# Nanobody side chains against a helix-turn-helix domain

The target is a helix-turn-helix DNA binding domain protein: MTVQETSRDAYDSIQPDLGAKQREVLDALKMLGPLCNADLSELLGWPINSVTPRVRELVQRGRVVEAHRGPGGATGRTVIFWSATTKG

The starting nanobody, numbered sequentially along its chain: QVQLVESGGGLVQAGGSLRLSCAASGSTAGARLRGWYRQAPGKQRELVAAILKSGTLLYADSVKGRFTLSRDNAKNTVYLQMNSLKPEDTAVYYCNVQSDISYWGQGTQVTVSS

This is the structural model for those sequences.
């Protein structure tokens, strides 16, 4: 195996509890954040009820924080926009 | 069925502009995402710009302020206006429509020379 395997092992050691869905949400926020839950639902192709718990779990683990609030989703109501943390 | 045809790619000097078009032949109503991805040699395909079903516009950080996504519903076409192009923007650009399944165009080459 290669340098990629070594980097992957270090990453796994830092994030031992992240499931595949949590990782997908986190990666989306790292690449395209800030995003609200409705944005994540549409981007990932998941029901909102699958997105919301993953965001909550990532917030509890300190991996995601509130970036700002503003109009979002189809209704345009004020929602939270999330960002991946840069520290960690 | 949806067929996607990209056009507007080509060779341009750094600092220049291009406008990509993606015409769809079929209904895109209800799509959860319409937009553009790109893939440079040796890199993974990445989202460049998209509009979600909600109307939210997404842009990769590397293109914010330089690229603008728009659409013309009468022509069932989405556009990507690319300004202030850099050599790093060199890639094959793919039109994408995501519904229950993903539809992809064949790709259009954009090459930005220094």
């Amino acid at each position: 195996m290669t340098v990629q395997e070594t980097s992957r092992d270090a990453y796994d050691s830092i994030q031992p509890d992240l499931g595949a869905k949590q990782r997908e949400v986190l990666d989306a926020l790292k690449m395209l954040g800030p995003l609200c839950n409705a944005d994540l639902s549409e981007l990932l192709g998941w029901p909102i009820n699958s997105v919301t718990p993953r965001v909550r779990e990532l917030v509890q683990r300190g991996r995601v924080v509130e970036a700002h609030r503003g109009p979002g989703g189809a209704t345009g109501r004020t929602v939270i926009f999330w960002s991946a943390t840069t520290k960690g | 069925q949806v067929q996607l045809v990209e056009s507007g790619g080509g060779l341009v000097q750094a600092g220049g502009s291009l406008r990509l078009s993606c015409a769809a032949s079929g209904s895109t109503a209800g799509a959860r995402l319409r937009g553009w991805y790109r893939q440079a040699p040796g890199k993974q395909r990445e989202l460049v710009a998209a509009i979600l079903k909600s109307g939210t516009l997404l842009y990769a950080d590397s293109v914010k302020g330089r690229f603008t996504l728009s659409r013309d519903n009468a022509k069932n076409t989405v556009y990507l206006q690319m300004n202030s192009l850099k050599p790093e923007d060199t890639a094959v650009y793919y039109c994408n429509v995501q519904s229950d399944i993903s539809y992809w165009g064949q790709g259009t080459q954009v090459t930005v020379s220094s």

Every structure and binding outcome here comes from computation rather than measurement.

1. What does Ser54His + Thr56Asn + Tyr59Gln do to the starting nanobody? Predicted affinity falls. In the parent's CDR2, Ser54 hydrogen-bonds to target Glu42 and Thr56 to target Asp39, while Tyr59 only grazes the target. The variant cannot be placed reliably, but trading two small hydroxyl side chains for longer ones may upset those bonds.

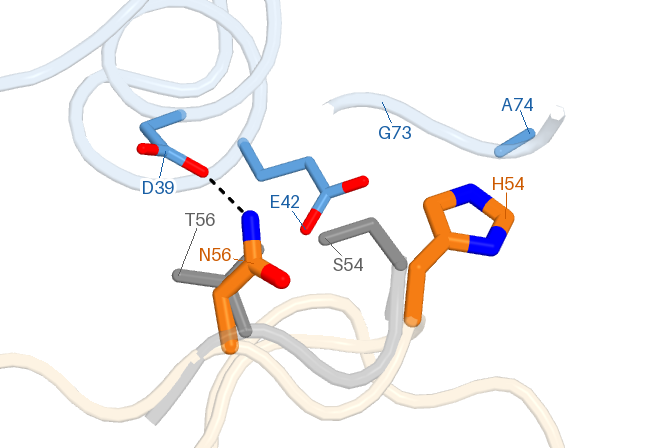
Ser54His and Thr56Asn near target Asp39 and Glu42, with old side chains gray, new ones orange and target residues blue. Throughout, dashed lines are the polar contacts of just the one model drawn; the text goes by what most predictions agree on, which may be fewer bonds.

2. How does Arg32Thr + Ser54Ala + Thr56Tyr fare? It is predicted to be severely damaging, and its position on the target is uncertain. The parent's Arg32, in CDR1, hydrogen-bonds to the backbone of target Glu42 and Leu43. Threonine probably cannot reach that far, alanine lacks Ser54's hydroxyl, and tyrosine is much bulkier than Thr56.

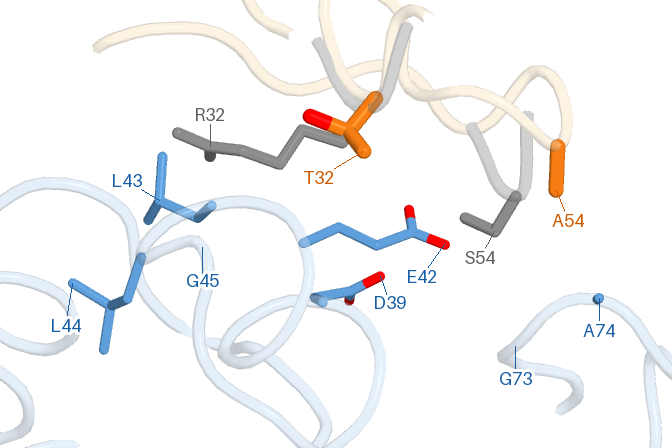
Arg32Thr and Ser54Ala laid onto the parent's pose, near target Asp39, Glu42 and Leu43.

3. What follows from Arg32Tyr + Leu33Asn + Tyr59Leu? The calculation strongly disfavors it and finds no dependable binding mode. Binder Leu33 and Tyr59 only brush target Leu43 and Leu32, respectively. Losing Arg32's hydrogen bonds may matter, as may putting polar asparagine beside a target leucine.

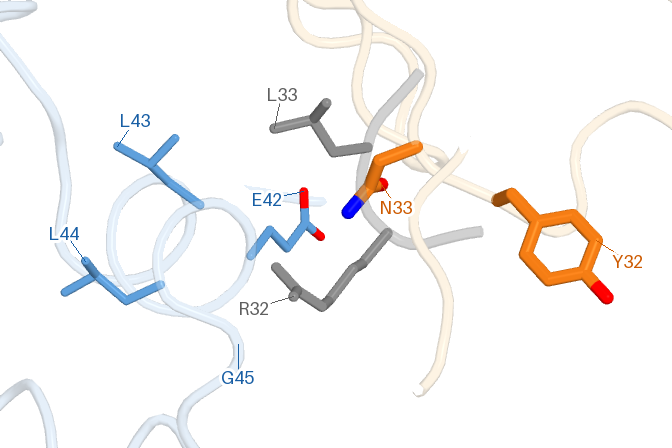
Arg32Tyr and Leu33Asn laid onto the parent's pose, beside target Glu42, Leu43, Leu44 and Gly45.

4. What is the effect of Leu33Phe + Leu58Ile + Gln98Asp? Predicted affinity rises, and this becomes the parent. The nanobody shifts: Phe33 packs against the target's helical Met31, Leu32 and Leu43, where leucine only skimmed Leu43. Binder position 58 moves from Leu43 to the target's loop residue Leu35, and CDR3 position 98 trades a faint contact with Leu43 for one with Met31. Framework Tyr37 gains packing and a hydrogen bond to Met31's backbone, while binder Arg32 loses its bonds to the target. The broad ring covering a hydrophobic patch is a plausible cause, though no replacement is tested alone.

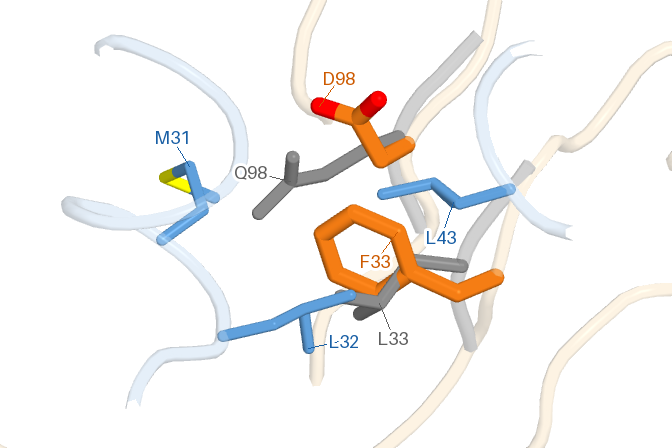
Leu33Phe and Gln98Asp beside target Met31, Leu32 and Leu43, with the old binder laid onto the new pose.

5. How does this parent respond to Leu52Gln + Ile58Phe + Asp98Trp? Predicted affinity falls sharply, with no trustworthy model of the complex. The parent's Leu52 rests on target Glu42 and its Ile58 on target Leu35. Glutamine makes the first site polar, while two new aromatic side chains may crowd the interface.

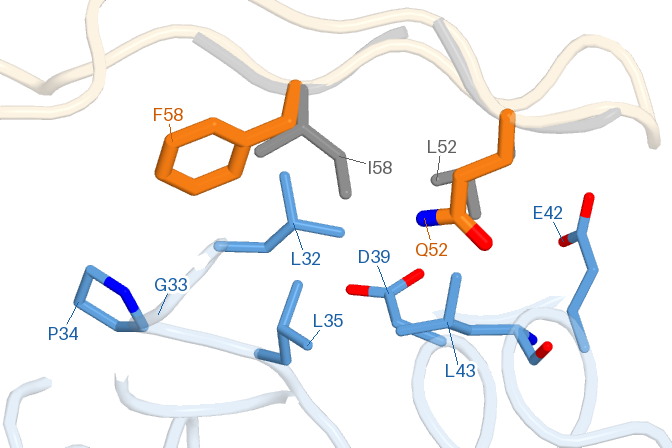
Leu52Gln and Ile58Phe laid onto the parent's pose, near target Leu32, Leu35, Glu42 and Leu43.

6. What about Ser54Glu + Thr56Asn + Ile58Val? The set is predicted to impair binding greatly, leaving the pose unresolved. Binder Ser54 and Thr56 both hydrogen-bond to target Glu42 in this parent. A glutamate at 54 could repel that carboxylate, and valine has one carbon fewer to offer target Leu35.

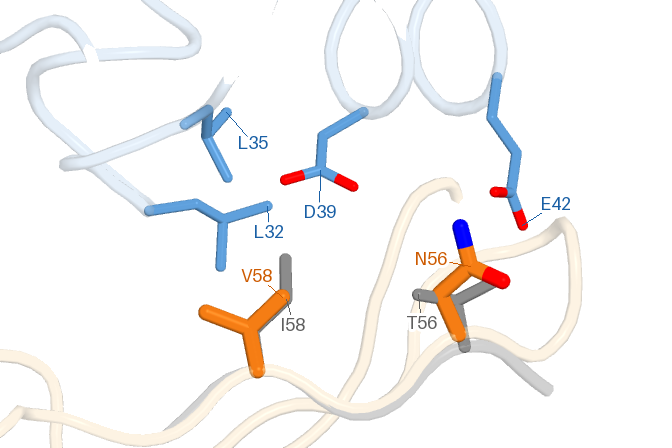
Ile58Val and Thr56Asn laid onto the parent's pose, near target Leu35, Asp39 and Glu42.

7. What does Ala29Ser + Ser54Leu + Ile101Thr bring? It is predicted to be highly advantageous and is carried forward as the parent. Leu54 gives up serine's side-chain hydrogen bond but still packs against target Glu42, which now bonds to the binder's backbone at both 54 and Gly55. Binder Trp104 loses its packing on target Met31. Leucine may shelter the glutamate's hydrocarbon stem while the backbone satisfies its charged tip. Positions 29 and 101 make no lasting target contact before or after, so contacts cannot explain any share they have in the gain.

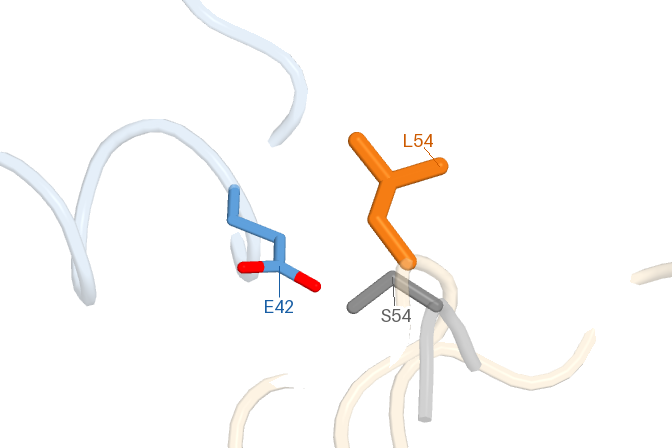
Ser54Leu beside target Glu42.

8. Where does Arg32Phe + Phe33Pro + Leu54Val lead? Predicted affinity falls steeply, and no convincing pose emerges. Binder Arg32 is marginal to the interface by now, but proline removes the Phe33 ring from target Met31, Leu32 and Leu43 and constrains the backbone. Valine, shorter than leucine, may also cover target Glu42 less well.

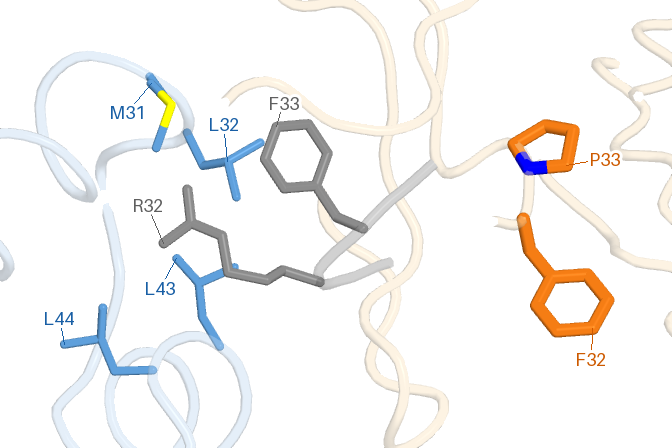
Phe33Pro and Arg32Phe laid onto the parent's pose, near target Met31, Leu32, Leu43 and Leu44.

9. What happens with Phe33Tyr + Leu54Ser + Ile58Leu? The calculation heavily disfavors the combination. Tyr33 keeps target Leu32 and Leu43 but loses Met31, and binder Leu58 reaches Leu32 as well as Leu35. Ser54 regains its side-chain bond to target Glu42, yet Gly55's backbone bond disappears, as does binder Leu52's packing on Leu43. The gains apparently fail to offset the losses.

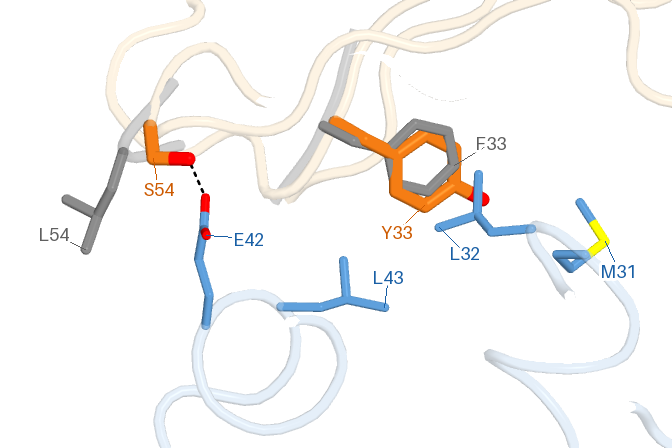
Phe33Tyr and Leu54Ser with target Met31, Leu32, Glu42 and Leu43.

10. How does Leu54Ser + Ile58Leu + Asp98Gln compare with the parent? It is predicted to be very damaging, and the binding mode is unclear. All three restore starting residues, at positions that meet target Glu42, Leu35 and, faintly, Met31. Phe33 remains, so the ring alone seems insufficient to preserve the parent's advantage.

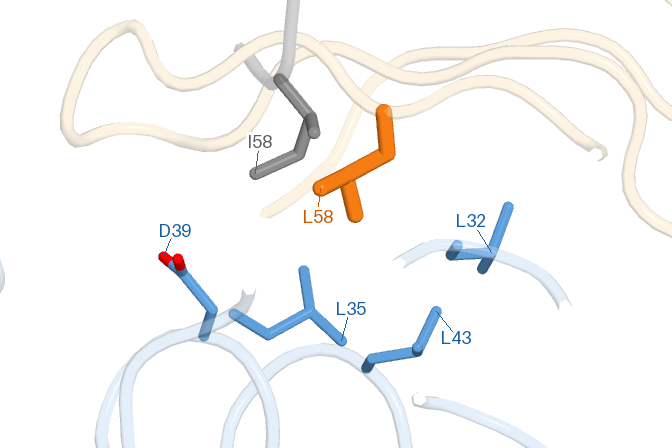
Ile58Leu near target Leu32, Leu35, Asp39 and Leu43.

11. What comes of Arg32Val + Phe33Tyr + Leu52Arg? Predicted affinity falls a long way, without a credible pose. Binder Leu52 lies against target Glu42 and Leu43. Arginine might seem a natural partner for the glutamate, but it could sacrifice that nonpolar fit, while tyrosine brings a hydroxyl to the hydrophobic patch.

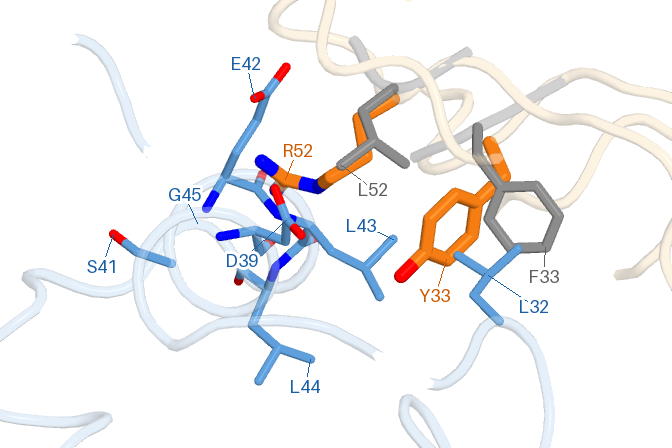
Leu52Arg and Phe33Tyr laid onto the parent's pose, near target Leu32, Asp39, Glu42 and Leu43.

12. What is the result of Phe33Trp + Thr56Asp + Ile58Leu? These replacements are predicted to impair binding severely, and the variant's placement is uncertain. Aspartate would put a negative charge where Thr56 hydrogen-bonds to target Glu42, with target Asp39 nearby. Repulsion is plausible, although both hydrophobic side chains also change shape.

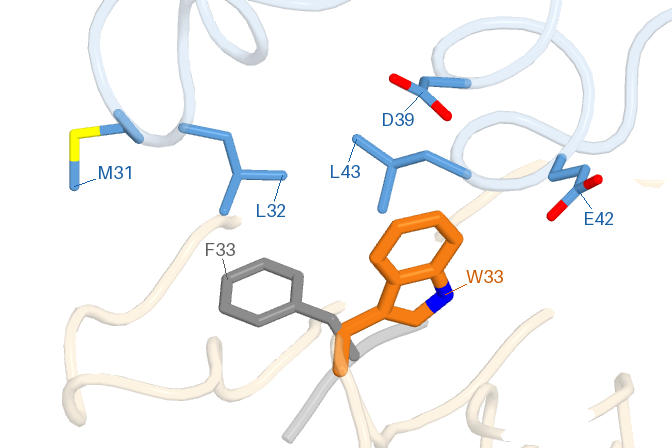
Phe33Trp near target Met31, Leu32, Asp39, Glu42 and Leu43.

13. And Phe33Trp + Leu54Asn + Thr56Arg? Predicted affinity falls far below the parent's. Trp33 retains all three of phenylalanine's partners, Asn54 hydrogen-bonds to target Glu42, and Arg56 forms a salt bridge with target Asp39. However, Glu42 loses its bonds to the binder's backbone at 54 and 55 and to Thr56, along with packing from Leu52. That arrangement appears to be worth more than the new charge pair.

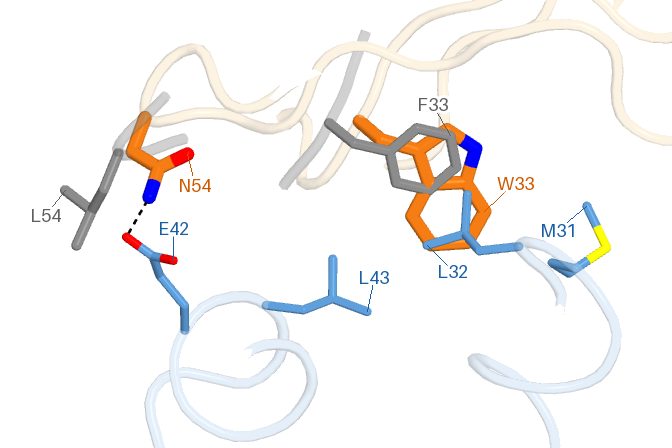
Phe33Trp and Leu54Asn with target Met31, Leu32, Glu42 and Leu43.

14. What does the calculation make of Leu54Phe + Gly55Phe + Asp98Ile? It strongly disfavors them. The nanobody moves, with Phe54 lying against target Ala38, Glu42, Gly73 and Ala74, and neither Phe55 nor Ile98 keeping a stable contact. Binder Lys53 gains a salt bridge to Glu42, and Thr56 bonds to target Asp39. But both backbone bonds to Glu42 vanish and Phe33 leaves its hydrophobic patch, which probably outweighs the gains.

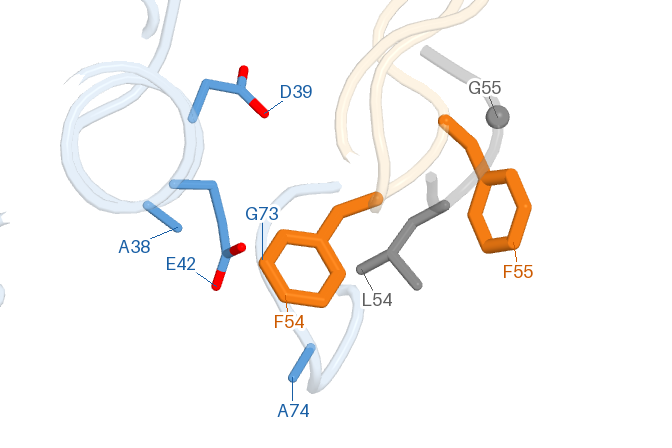
Leu54Phe and Gly55Phe near target Ala38, Glu42, Gly73 and Ala74, with the old binder laid onto the new pose.

15. How does Leu54Asn + Gly55Leu + Thr56Ile turn out? It is predicted to be highly damaging, and no reliable complex results. All three positions hydrogen-bond to target Glu42 in the parent. Isoleucine lacks threonine's hydroxyl, and leucine may resist a backbone shape that glycine adopts easily.

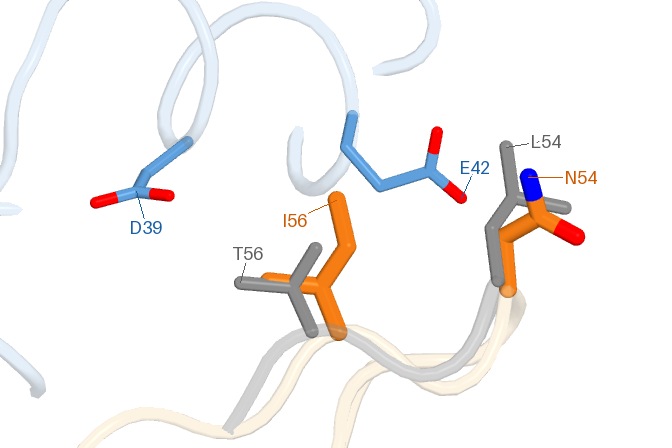
Leu54Asn and Thr56Ile near target Asp39 and Glu42.

16. What does Phe33Leu + Leu52Ile + Lys53Tyr do? Predicted affinity falls markedly, leaving the pose in doubt. Leucine offers target Met31, Leu32 and Leu43 less surface than the ring, and isoleucine branches closer to the backbone than Leu52, so shape may matter as well as hydrophobicity. Binder Lys53 only grazes target Glu42, though tyrosine removes its complementary charge.

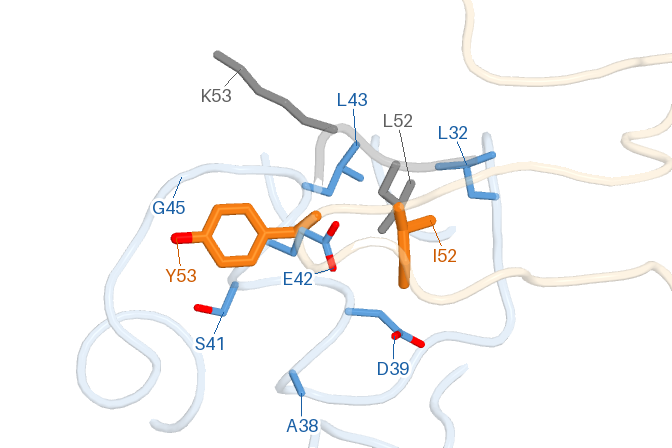
Leu52Ile and Lys53Tyr laid onto the parent's pose, near target Asp39, Glu42 and Leu43.

17. What happens under Arg32Leu + Leu54Val + Gly55Ser? The calculation places it well below the parent and cannot settle on a pose. Binder Arg32 has only glancing contacts, so suspicion falls more on 54 and 55, where a shorter side chain and the loss of glycine could disturb the backbone bonds to target Glu42.

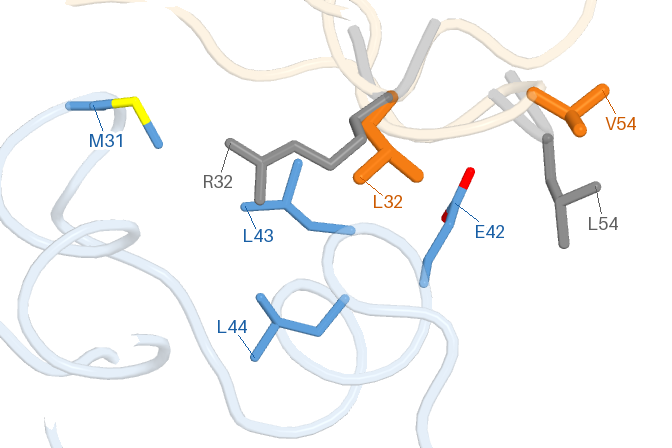
Arg32Leu and Leu54Val laid onto the parent's pose, near target Met31, Glu42, Leu43 and Leu44.

18. What is the outcome of Phe33Asp + Ala50Tyr + Leu54Gly? It is predicted to impair binding drastically, with no dependable structure. Aspartate would bring charge to the hydrophobic patch under Phe33, and glycine leaves no side chain to pack on target Glu42. Tyrosine may crowd the spot where binder Ala50 just reaches target Leu32.

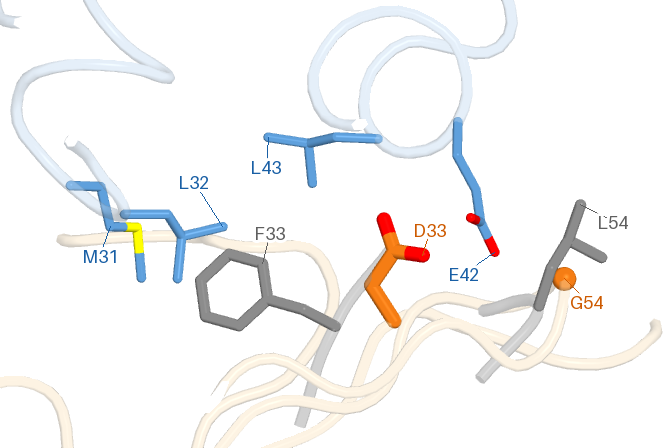
Phe33Asp and Leu54Gly near target Met31, Leu32, Glu42 and Leu43.

The best design overall comes from step 7 and is predicted to bind far better than the start, through a confidently modelled interface. It carries Ala29Ser + Leu33Phe + Ser54Leu + Leu58Ile + Gln98Asp + Ile101Thr.

Its sequence is: QVQLVESGGGLVQAGGSLRLSCAASGSTSGARFRGWYRQAPGKQRELVAAILKLGTLIYADSVKGRFTLSRDNAKNTVYLQMNSLKPEDTAVYYCNVDSDTSYWGQGTQVTVSS

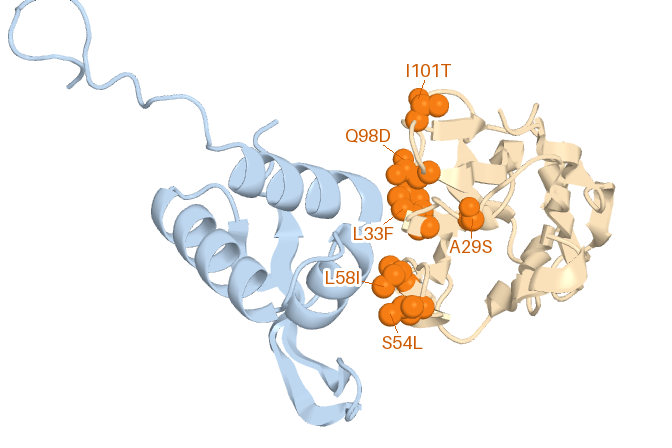
The whole final complex, with the target pale blue, the binder pale orange and side chains that differ from the start as orange spheres.

The predictions favor a binder that holds two neighboring features of this target, though replacements made in threes leave individual preferences inferred. One is the hydrophobic surface of target Met31, Leu32, Leu35 and Leu43. It suits a nonpolar ring at binder position 33 and aliphatic side chains around it: Leu47 on Leu32, Leu52 on Leu43 and Ile58 on Leu35. Binder Tyr37 adds a hydrogen bond to Met31's backbone.

The other is target Glu42. The favored arrangement packs binder Leu52 and Leu54 against it and supplies hydrogen bonds from the backbone at 54 and 55 and from Thr56. That argues for leucine at 54, glycine at 55 and a small hydroxyl side chain at 56.

The predictions discourage sets that put polarity or a different shape at binder position 33, add acids beside target Glu42, or add bulk at 55 and 56. Even a new salt bridge does not rescue a variant that loses the backbone bonds to Glu42.